Designing a nanobody against a plasmid stabilization protein

The target was a plasmid stabilization protein from Actinomycetes: MSYSVLFRHNAERDAERAQDWYSLHAPEQVDRFTDDLAATITSIRQSPYAFRVLRRDARRAALRIFPYLVWYRIHDELQVIEVLAVVHQRQEHERLQSHLD

The starting nanobody, numbered sequentially along its chain, was: QVQLVESGGGLVQPGRSLRLSCAASGYPVSSGQSAWYRQAPGKQRELVASISASGNTNYADSVKGRFTISRDNGKNTVYLQMNSLKPEDTAVYYCNVAWGVYWGQGTQVTVSS

This is the structural model for those sequences.
């Protein structure tokens, strides 16, 4: 059984901003960032409950290489992983409430 | 469930053009980043081109000016127009959507005289 993935609009923009930053400042890292993000989401899809709930019904997974966090929510009846945010680790505490509503 | 079907590959002579298509079902290509990657035998997979949900494009240096990524939201399809093909472009081309979460099976492109 595998969950499908949905990016919330703000999470898509988060990922775009991160990629744009690497494109400008460290273009050789763009592919590695994208691979790390995809691998993290794939890990979430394979084991959605492996990461504990940290706020309301949102969970968090860290990328392996890059200092970013994926916030997500599980919709059991729809079998969907909703990606809520893709945020830099230094912004974690400041962003929790604004991304989770 | 999400399915991606690539097509448009084939054998062509250097200097010619091909257009690859990646038809998606179960995921709107307008909702996230889509990309084309390629892998030649014995080499690492490499990014060729990407297009974001907002329409921003990115290209590998080796294909800039020759290849164009685009999408048609009505057909839920991502394209790669490949002009001025070179033998170095020979590879299996893969599309992906949703930031690399979903991948197609690949289509072979061979550029040889």
């Amino acid at each position: 059984m595998s969950y499908s993935v949905l990016f919330r609009h703000n999470a898509e923009r988060d990922a775009e901003r991160a990629q744009d930053w690497y494109s400008l400042h460290a273009p050789e890292q763009v592919d590695r960032f994208t691979d790390d993000l995809a691998a993290t989401i794939t890990s979430i899809r394979q084991s959605p409950y492996a990461f504990r709930v940290l706020r309301r019904d949102a969970r968090r997974a860290a990328l392996r290489i890059f200092p970013y966090l994926v916030w997500y929510r599980i919709h059991d009846e729809l079998q969907v992983i909703e990606v809520l945010a893709v945020v830099h680790q230094r912004q974690e505490h400041e962003r929790l409430q604004s991304h989770l509503d | 469930q999400v399915q991606l079907v690539e097509s448009g590959g084939g054998l062509v002579q250097p200097g010619r053009s091909l257009r690859l298509s990646c038809a998606a079902s179960g995921y709107p290509v307008s909702s996230g980043q889509s990309a084309w990657y390629r892998q030649a035998p014995g080499k690492q997979r490499e990014l060729v081109a990407s297009i974001s949900a907002s329409g921003n494009t990115n290209y590998a240096d080796s294909v800039k000016g020759r290849f164009t990524i685009s999408r048609d939201n009505g057909k839920n399809t991502v394209y790669l127009q490949m002009n001025s093909l070179k033998p170095e472009d020979t590879a299996v081309y893969y599309c992906n959507v949703a930031w690399g979460v979903y991948w197609g099976q690949g289509t072979q492109v061979t550029v040889s005289s």

None of these binders was made or assayed; all structures and binding effects are predictions.

1. G32L+G100T replaced glycines that grazed target Glu12 and Ala38, respectively. The changes were predicted to make the binder far less sticky, and the starting design remained the incumbent. No reliable pose emerged, perhaps because one or both sites lacked room for a branched side chain.

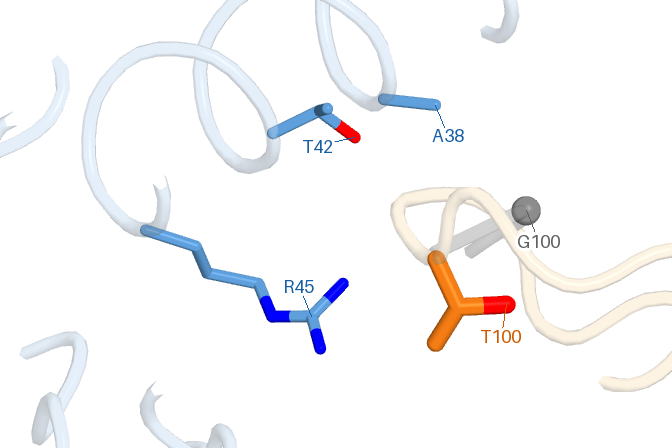
G100T overlaid on the earlier pose near target Ala38, Thr42 and Arg45, with the old side chain gray, the new orange and target residues blue. These views use one predicted model apiece and draw its polar contacts as dashes; some don't hold up in repeat predictions, and the text doesn't count them.

2. G32S+Q33R changed CDR1, where Gly32 grazed target Glu12, and Gln33 hydrogen-bonded to target Gln19 and, through its backbone, Glu12. The variant was predicted to bind better and became the incumbent. Arg33 kept those bonds and packed against Gln19, while binder Trp99 reached target Thr34. A long, positive side chain plausibly suited this acidic helix, though Ser32 may have contributed.

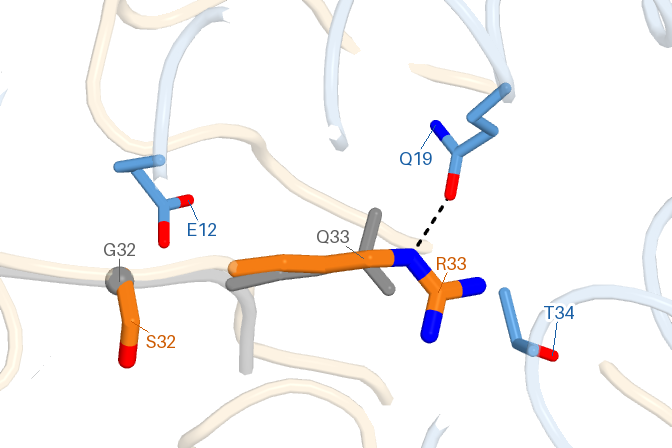
G32S+Q33R with target Glu12, Gln19 and Thr34.

3. A53G+S54T changed CDR2, where Ala53 lay against target Glu12 and Ser54 hydrogen-bonded to target Glu16. Calculations indicated little effect on complex formation, and the incumbent stayed. Gly53 traded packing for a backbone hydrogen bond to Glu12, while Thr54 kept the Glu16 bond and added packing, apparently an even exchange.

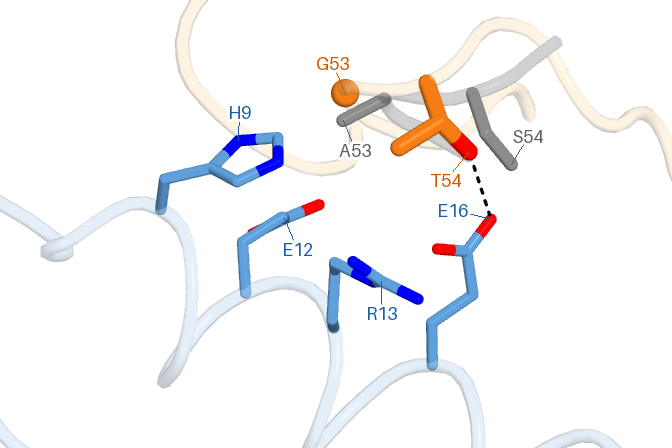
A53G+S54T with target His9, Glu12, Arg13 and Glu16.

4. S54Y+V101Y replaced the serine bonded to target Glu16 and a CDR3 valine resting on target Ile41 and Arg45. Predicted stickiness fell, and the variant was dropped. Tyr54 bonded to target His9 instead, and Tyr101 added contacts with target Val5 and Arg45. However, binder Tyr102 lost its packing on that arginine, suggesting that the added bulk disturbed a neighbor.

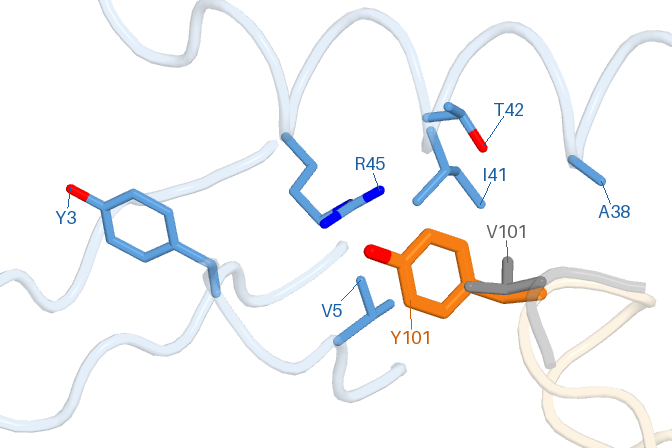
V101Y with target Val5, Ala38, Ile41 and Arg45.

5. W99I+V101E replaced that valine and Trp99, which packed against target Phe7, Glu12, Ala15, Glu16, Gln19, Thr34 and Leu37 and hydrogen-bonded to Glu12. The variant was expected to bind far worse and was discarded. It had no convincing pose. Isoleucine probably could not fill the indole's space, and glutamate put charge beside hydrophobic Ile41 of the target.

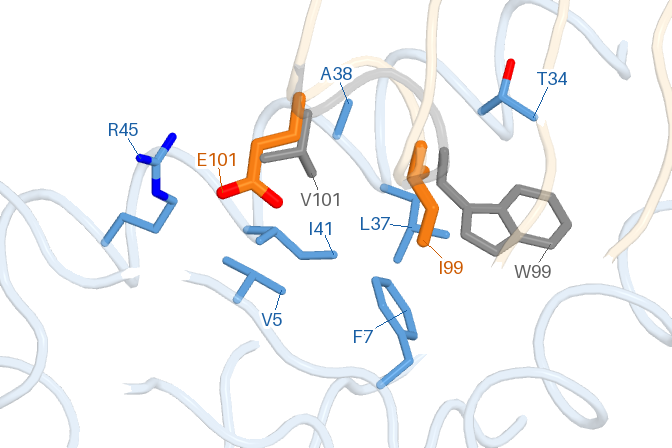
W99I+V101E overlaid on the earlier pose near target Phe7, Leu37, Ile41 and Arg45.

6. W99H+Y102Q replaced the tryptophan and Tyr102, which hydrogen-bonded to the target's Val5 backbone and packed on its Arg45. Calculations indicated that the pair strongly disfavored complex formation, so the incumbent stayed. Again no dependable pose appeared; the smaller, more polar replacements likely covered too little surface.

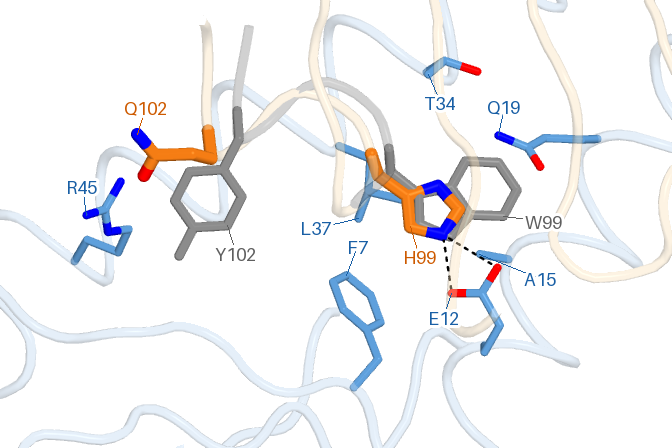
W99H+Y102Q with target Phe7, Glu12, Leu37 and Arg45.

7. S54I+Y102A removed the hydroxyl bonded to target Glu16 and the tyrosine spanning target Val5 and Arg45. The binder became much less sticky in the model, and neither change was kept. Ile54 packed on target His9, Ala102 made no lasting contact, and the pose shifted, drawing CDR1 onto the target's strand. Tyr102 may have anchored the original orientation.

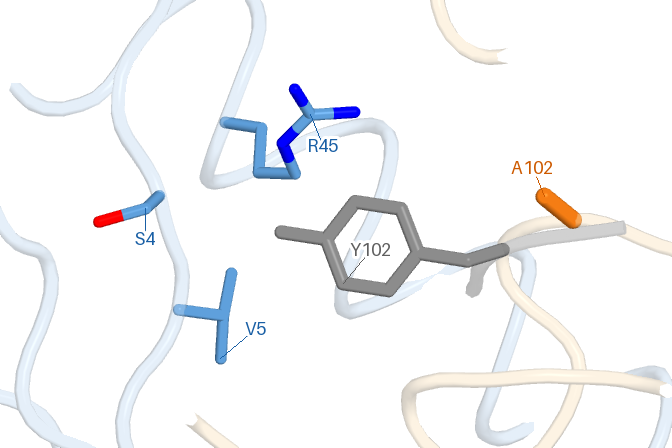
Y102A with target Ser4, Val5 and Arg45.

8. S32G+R33S replaced Ser32, which brushed target Glu12, and Arg33, which bonded to target Glu12 and Gln19. The variant was predicted to bind far worse and was set aside. Gly32 gained a backbone bond to Glu12, but Ser33 only skimmed both partners, and binder Trp99 stopped packing on Glu12. Since the starting design also had Gly32, the shortened residue 33 was the likelier cause.

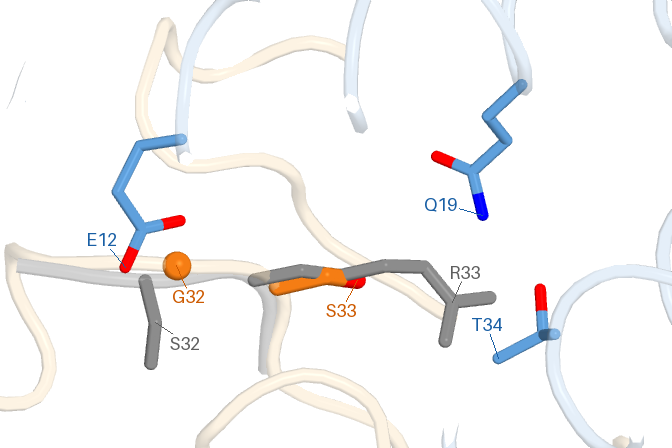
S32G+R33S with target Glu12, Gln19 and Thr34.

9. S32P+S52Y replaced the serine brushing target Glu12 and Ser52, which bonded to and packed on target Glu16. Calculations indicated a roughly neutral effect, leaving the incumbent in place. Pro32 packed on target Phe7, and Tyr52 bonded to target Gln19 and Asp20. These gains were perhaps offset as binder Arg33 and Trp99 lost their hold on Glu12.

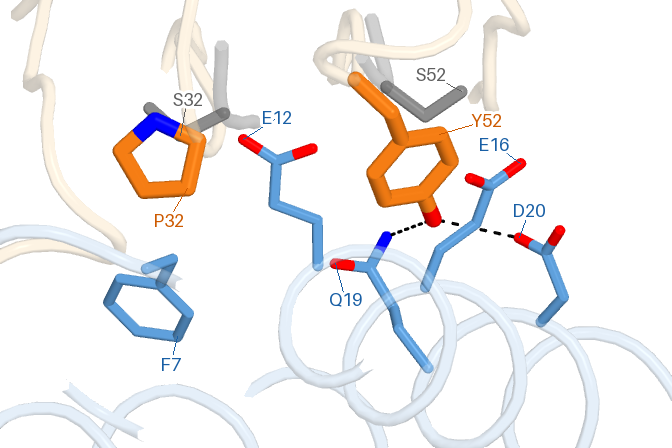
S32P+S52Y with target Phe7, Glu12, Glu16, Gln19 and Asp20.

10. Y27I+V101M replaced Tyr27, which grazed target Val5 and Phe7, and the valine on target Ile41 and Arg45. Modelled stickiness declined, and the incumbent stayed. Ile27 made no stable contact, while Met101 lay on target Val5, Ala38 and Ile41. As in variant 4, enlarging residue 101 coincided with binder Tyr102 losing its packing on target Arg45, which suggested crowding.

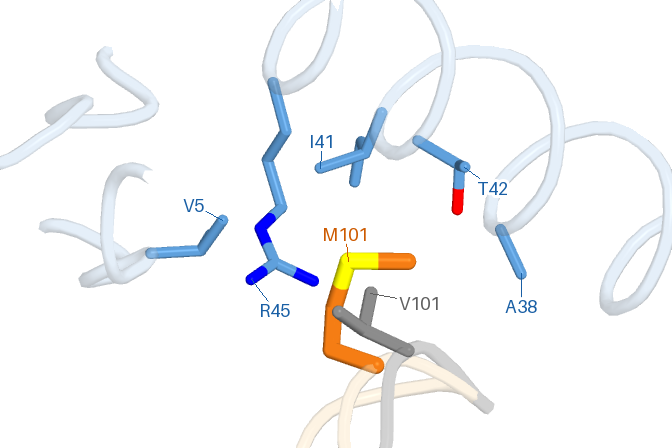
V101M with target Val5, Ala38, Ile41 and Arg45.

11. R33F+S54A removed side chains that hydrogen-bonded to target Gln19 and Glu16, respectively. The variant was expected to bind worse and was not kept. Phe33 retained the backbone bond to target Glu12 and packed on Gln19, while Ala54 hardly reached Glu16. Packing apparently could not replace hydrogen bonding along this polar face.

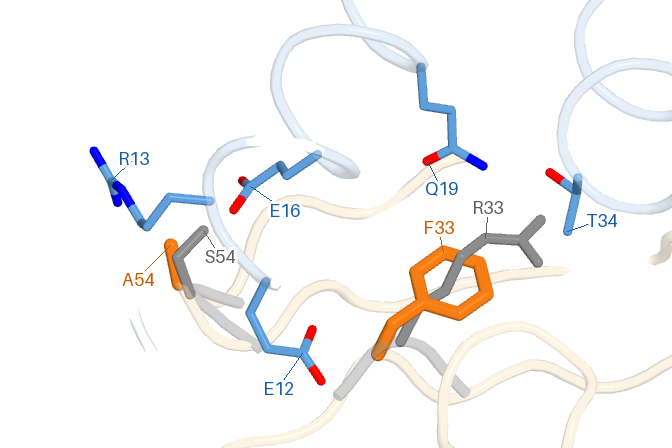
R33F+S54A with target Glu12, Glu16 and Gln19.

12. A53Y+A98D replaced alanines that packed on target Glu12 and grazed target Phe7, respectively. Calculations indicated that complex formation was much less favorable, so the incumbent stayed. Tyr53 bonded to target His9 and Asp98 packed on Phe7, but the new carboxylate sat near Glu12. Repulsion there may explain the loss, though the tyrosine could share responsibility.

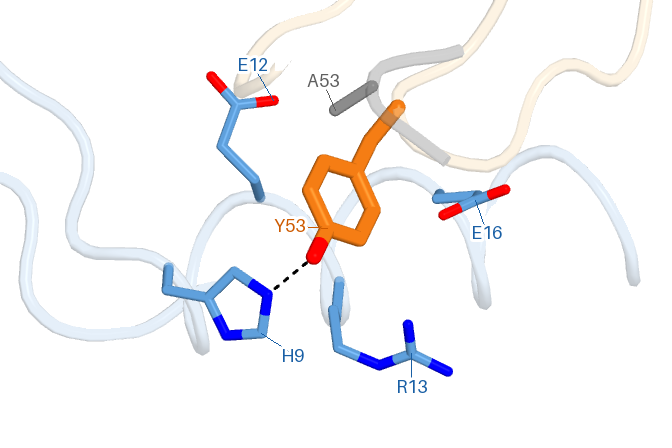
A53Y with target His9, Glu12, Arg13 and Glu16.

13. A53R+S54D replaced the alanine on target Glu12 and the serine bonded to target Glu16. The pair made the binder stickier in the prediction, giving a new incumbent. Arg53 bonded to the target's Phe7 backbone and packed on its His9 and Glu12, while Asp54 bonded to His9. These contacts, with positive charge near Glu12, presumably outweighed repulsion between Asp54 and Glu16.

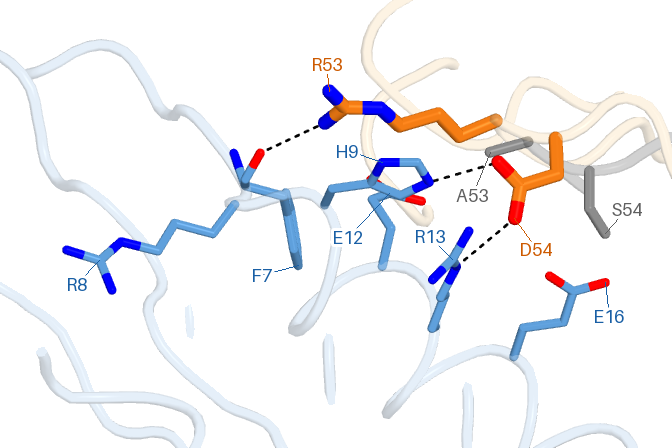
A53R+S54D with target Phe7, His9, Glu12 and Glu16.

14. Y27H+R33N replaced Tyr27, which skimmed target Val5, and Arg33, whose backbone bonded to target Glu12. The variant was predicted to bind far worse and was discarded. Both contacts survived, although binder Ser32 lost a hydrogen bond it had by then formed with Glu12. The contacts did not explain so large a drop.

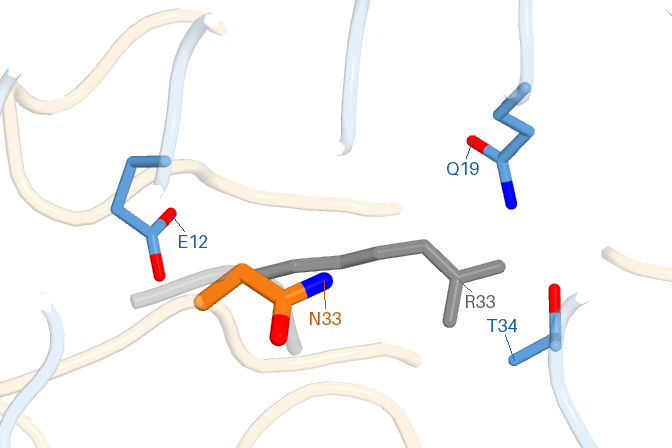
R33N with target Glu12, Gln19 and Thr34.

15. Y27F+N58L replaced residues in marginal contact with target Val5 and Gln19, respectively. Calculations indicated that the pair favored complex formation, and it was carried forward. Phe27 stayed marginal, but Leu58 packed on target Gln19 and Ser23. In the binder's framework, Tyr37 bonded to target Thr34 and the Leu47 backbone to target Asp31. The leucine may have extended the interface and helped seat the framework, though its effect was not isolated.

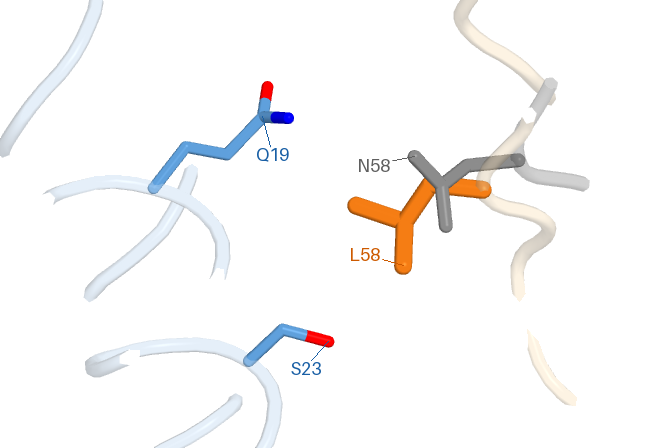
N58L with target Gln19 and Ser23.

16. S32R+S50M replaced serines that bonded to target Glu12 and brushed target Gln19, respectively. Predicted stickiness fell sharply, and the incumbent stayed. No trustworthy pose was found. As with Leu32 in variant 1, a large residue 32 may not have fitted, but Met50 could also have interfered.

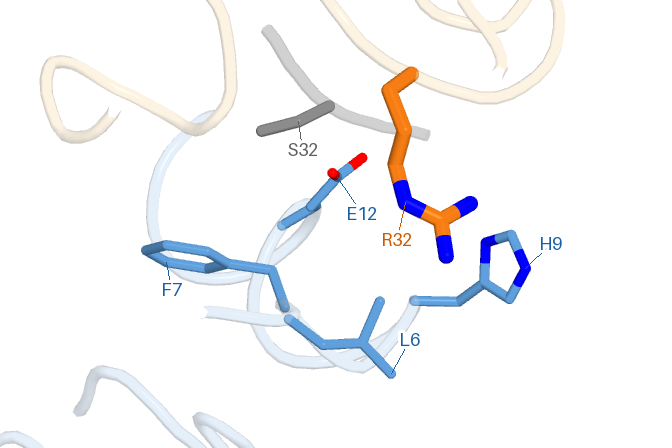
S32R with target Leu6, Phe7, His9 and Glu12.

17. R33S+D54Y replaced Arg33, bonded to target Glu12 and Gln19, and Asp54, bonded to target His9 but close to target Glu16. The variant was expected to bind worse and was dropped. Tyr54 removed the like-charge pairing, bonded to His9 and packed on target Glu12 and Arg13. Ser33, however, lost the arginine's bonds, and binder Tyr37 and Trp99 released target Thr34, losses that probably outweighed the gains.

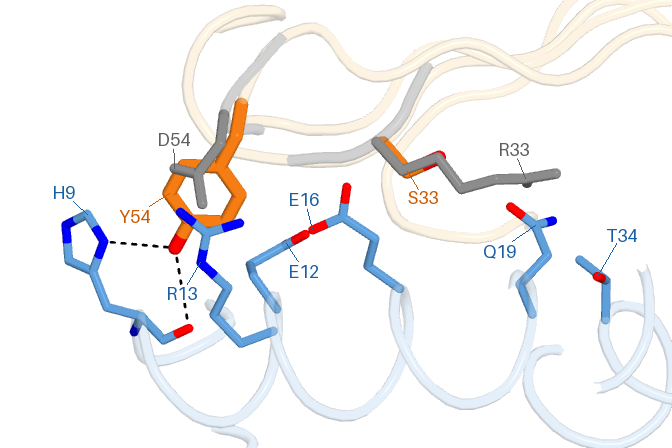
R33S+D54Y with target His9, Glu12, Arg13, Gln19 and Thr34.

The best design was variant 15, carrying G32S+Q33R, A53R+S54D and Y27F+N58L. It had a confidently modelled interface and was predicted to bind far better than the starting design: QVQLVESGGGLVQPGRSLRLSCAASGFPVSSSRSAWYRQAPGKQRELVASISRDGNTLYADSVKGRFTISRDNGKNTVYLQMNSLKPEDTAVYYCNVAWGVYWGQGTQVTVSS

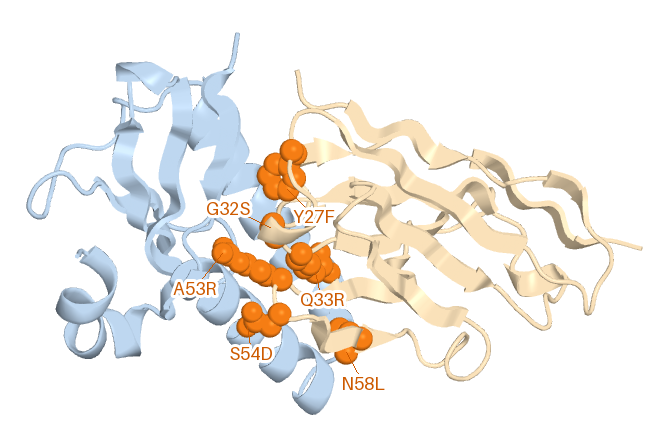
The final complex, with the target pale blue, the binder pale orange and side chains differing from the start as orange spheres.

Because all changes came in pairs, the preferences at single positions are inferences. In CDR3, the predictions favor Trp99 lying between the target's helices and its Phe7, compact Val101 against target Ile41, and Tyr102 spanning the target's Val5 backbone and Arg45. Along the helix bearing target Glu12, Glu16 and Gln19, they favor arginine at binder positions 33 and 53, a small residue at 32, a small hydrogen-bonding residue at 54, and leucine at 58. The framework supplies polar support, including a salt bridge from binder Arg45 to target Asp35.

The predictions argue against shrinking binder residues 99 or 102, enlarging 101, placing bulk at 32, making 33 short or nonpolar, or introducing an acid at 98 beside target Glu12. Extra contacts generally brought no predicted gain when they came at the expense of these anchors.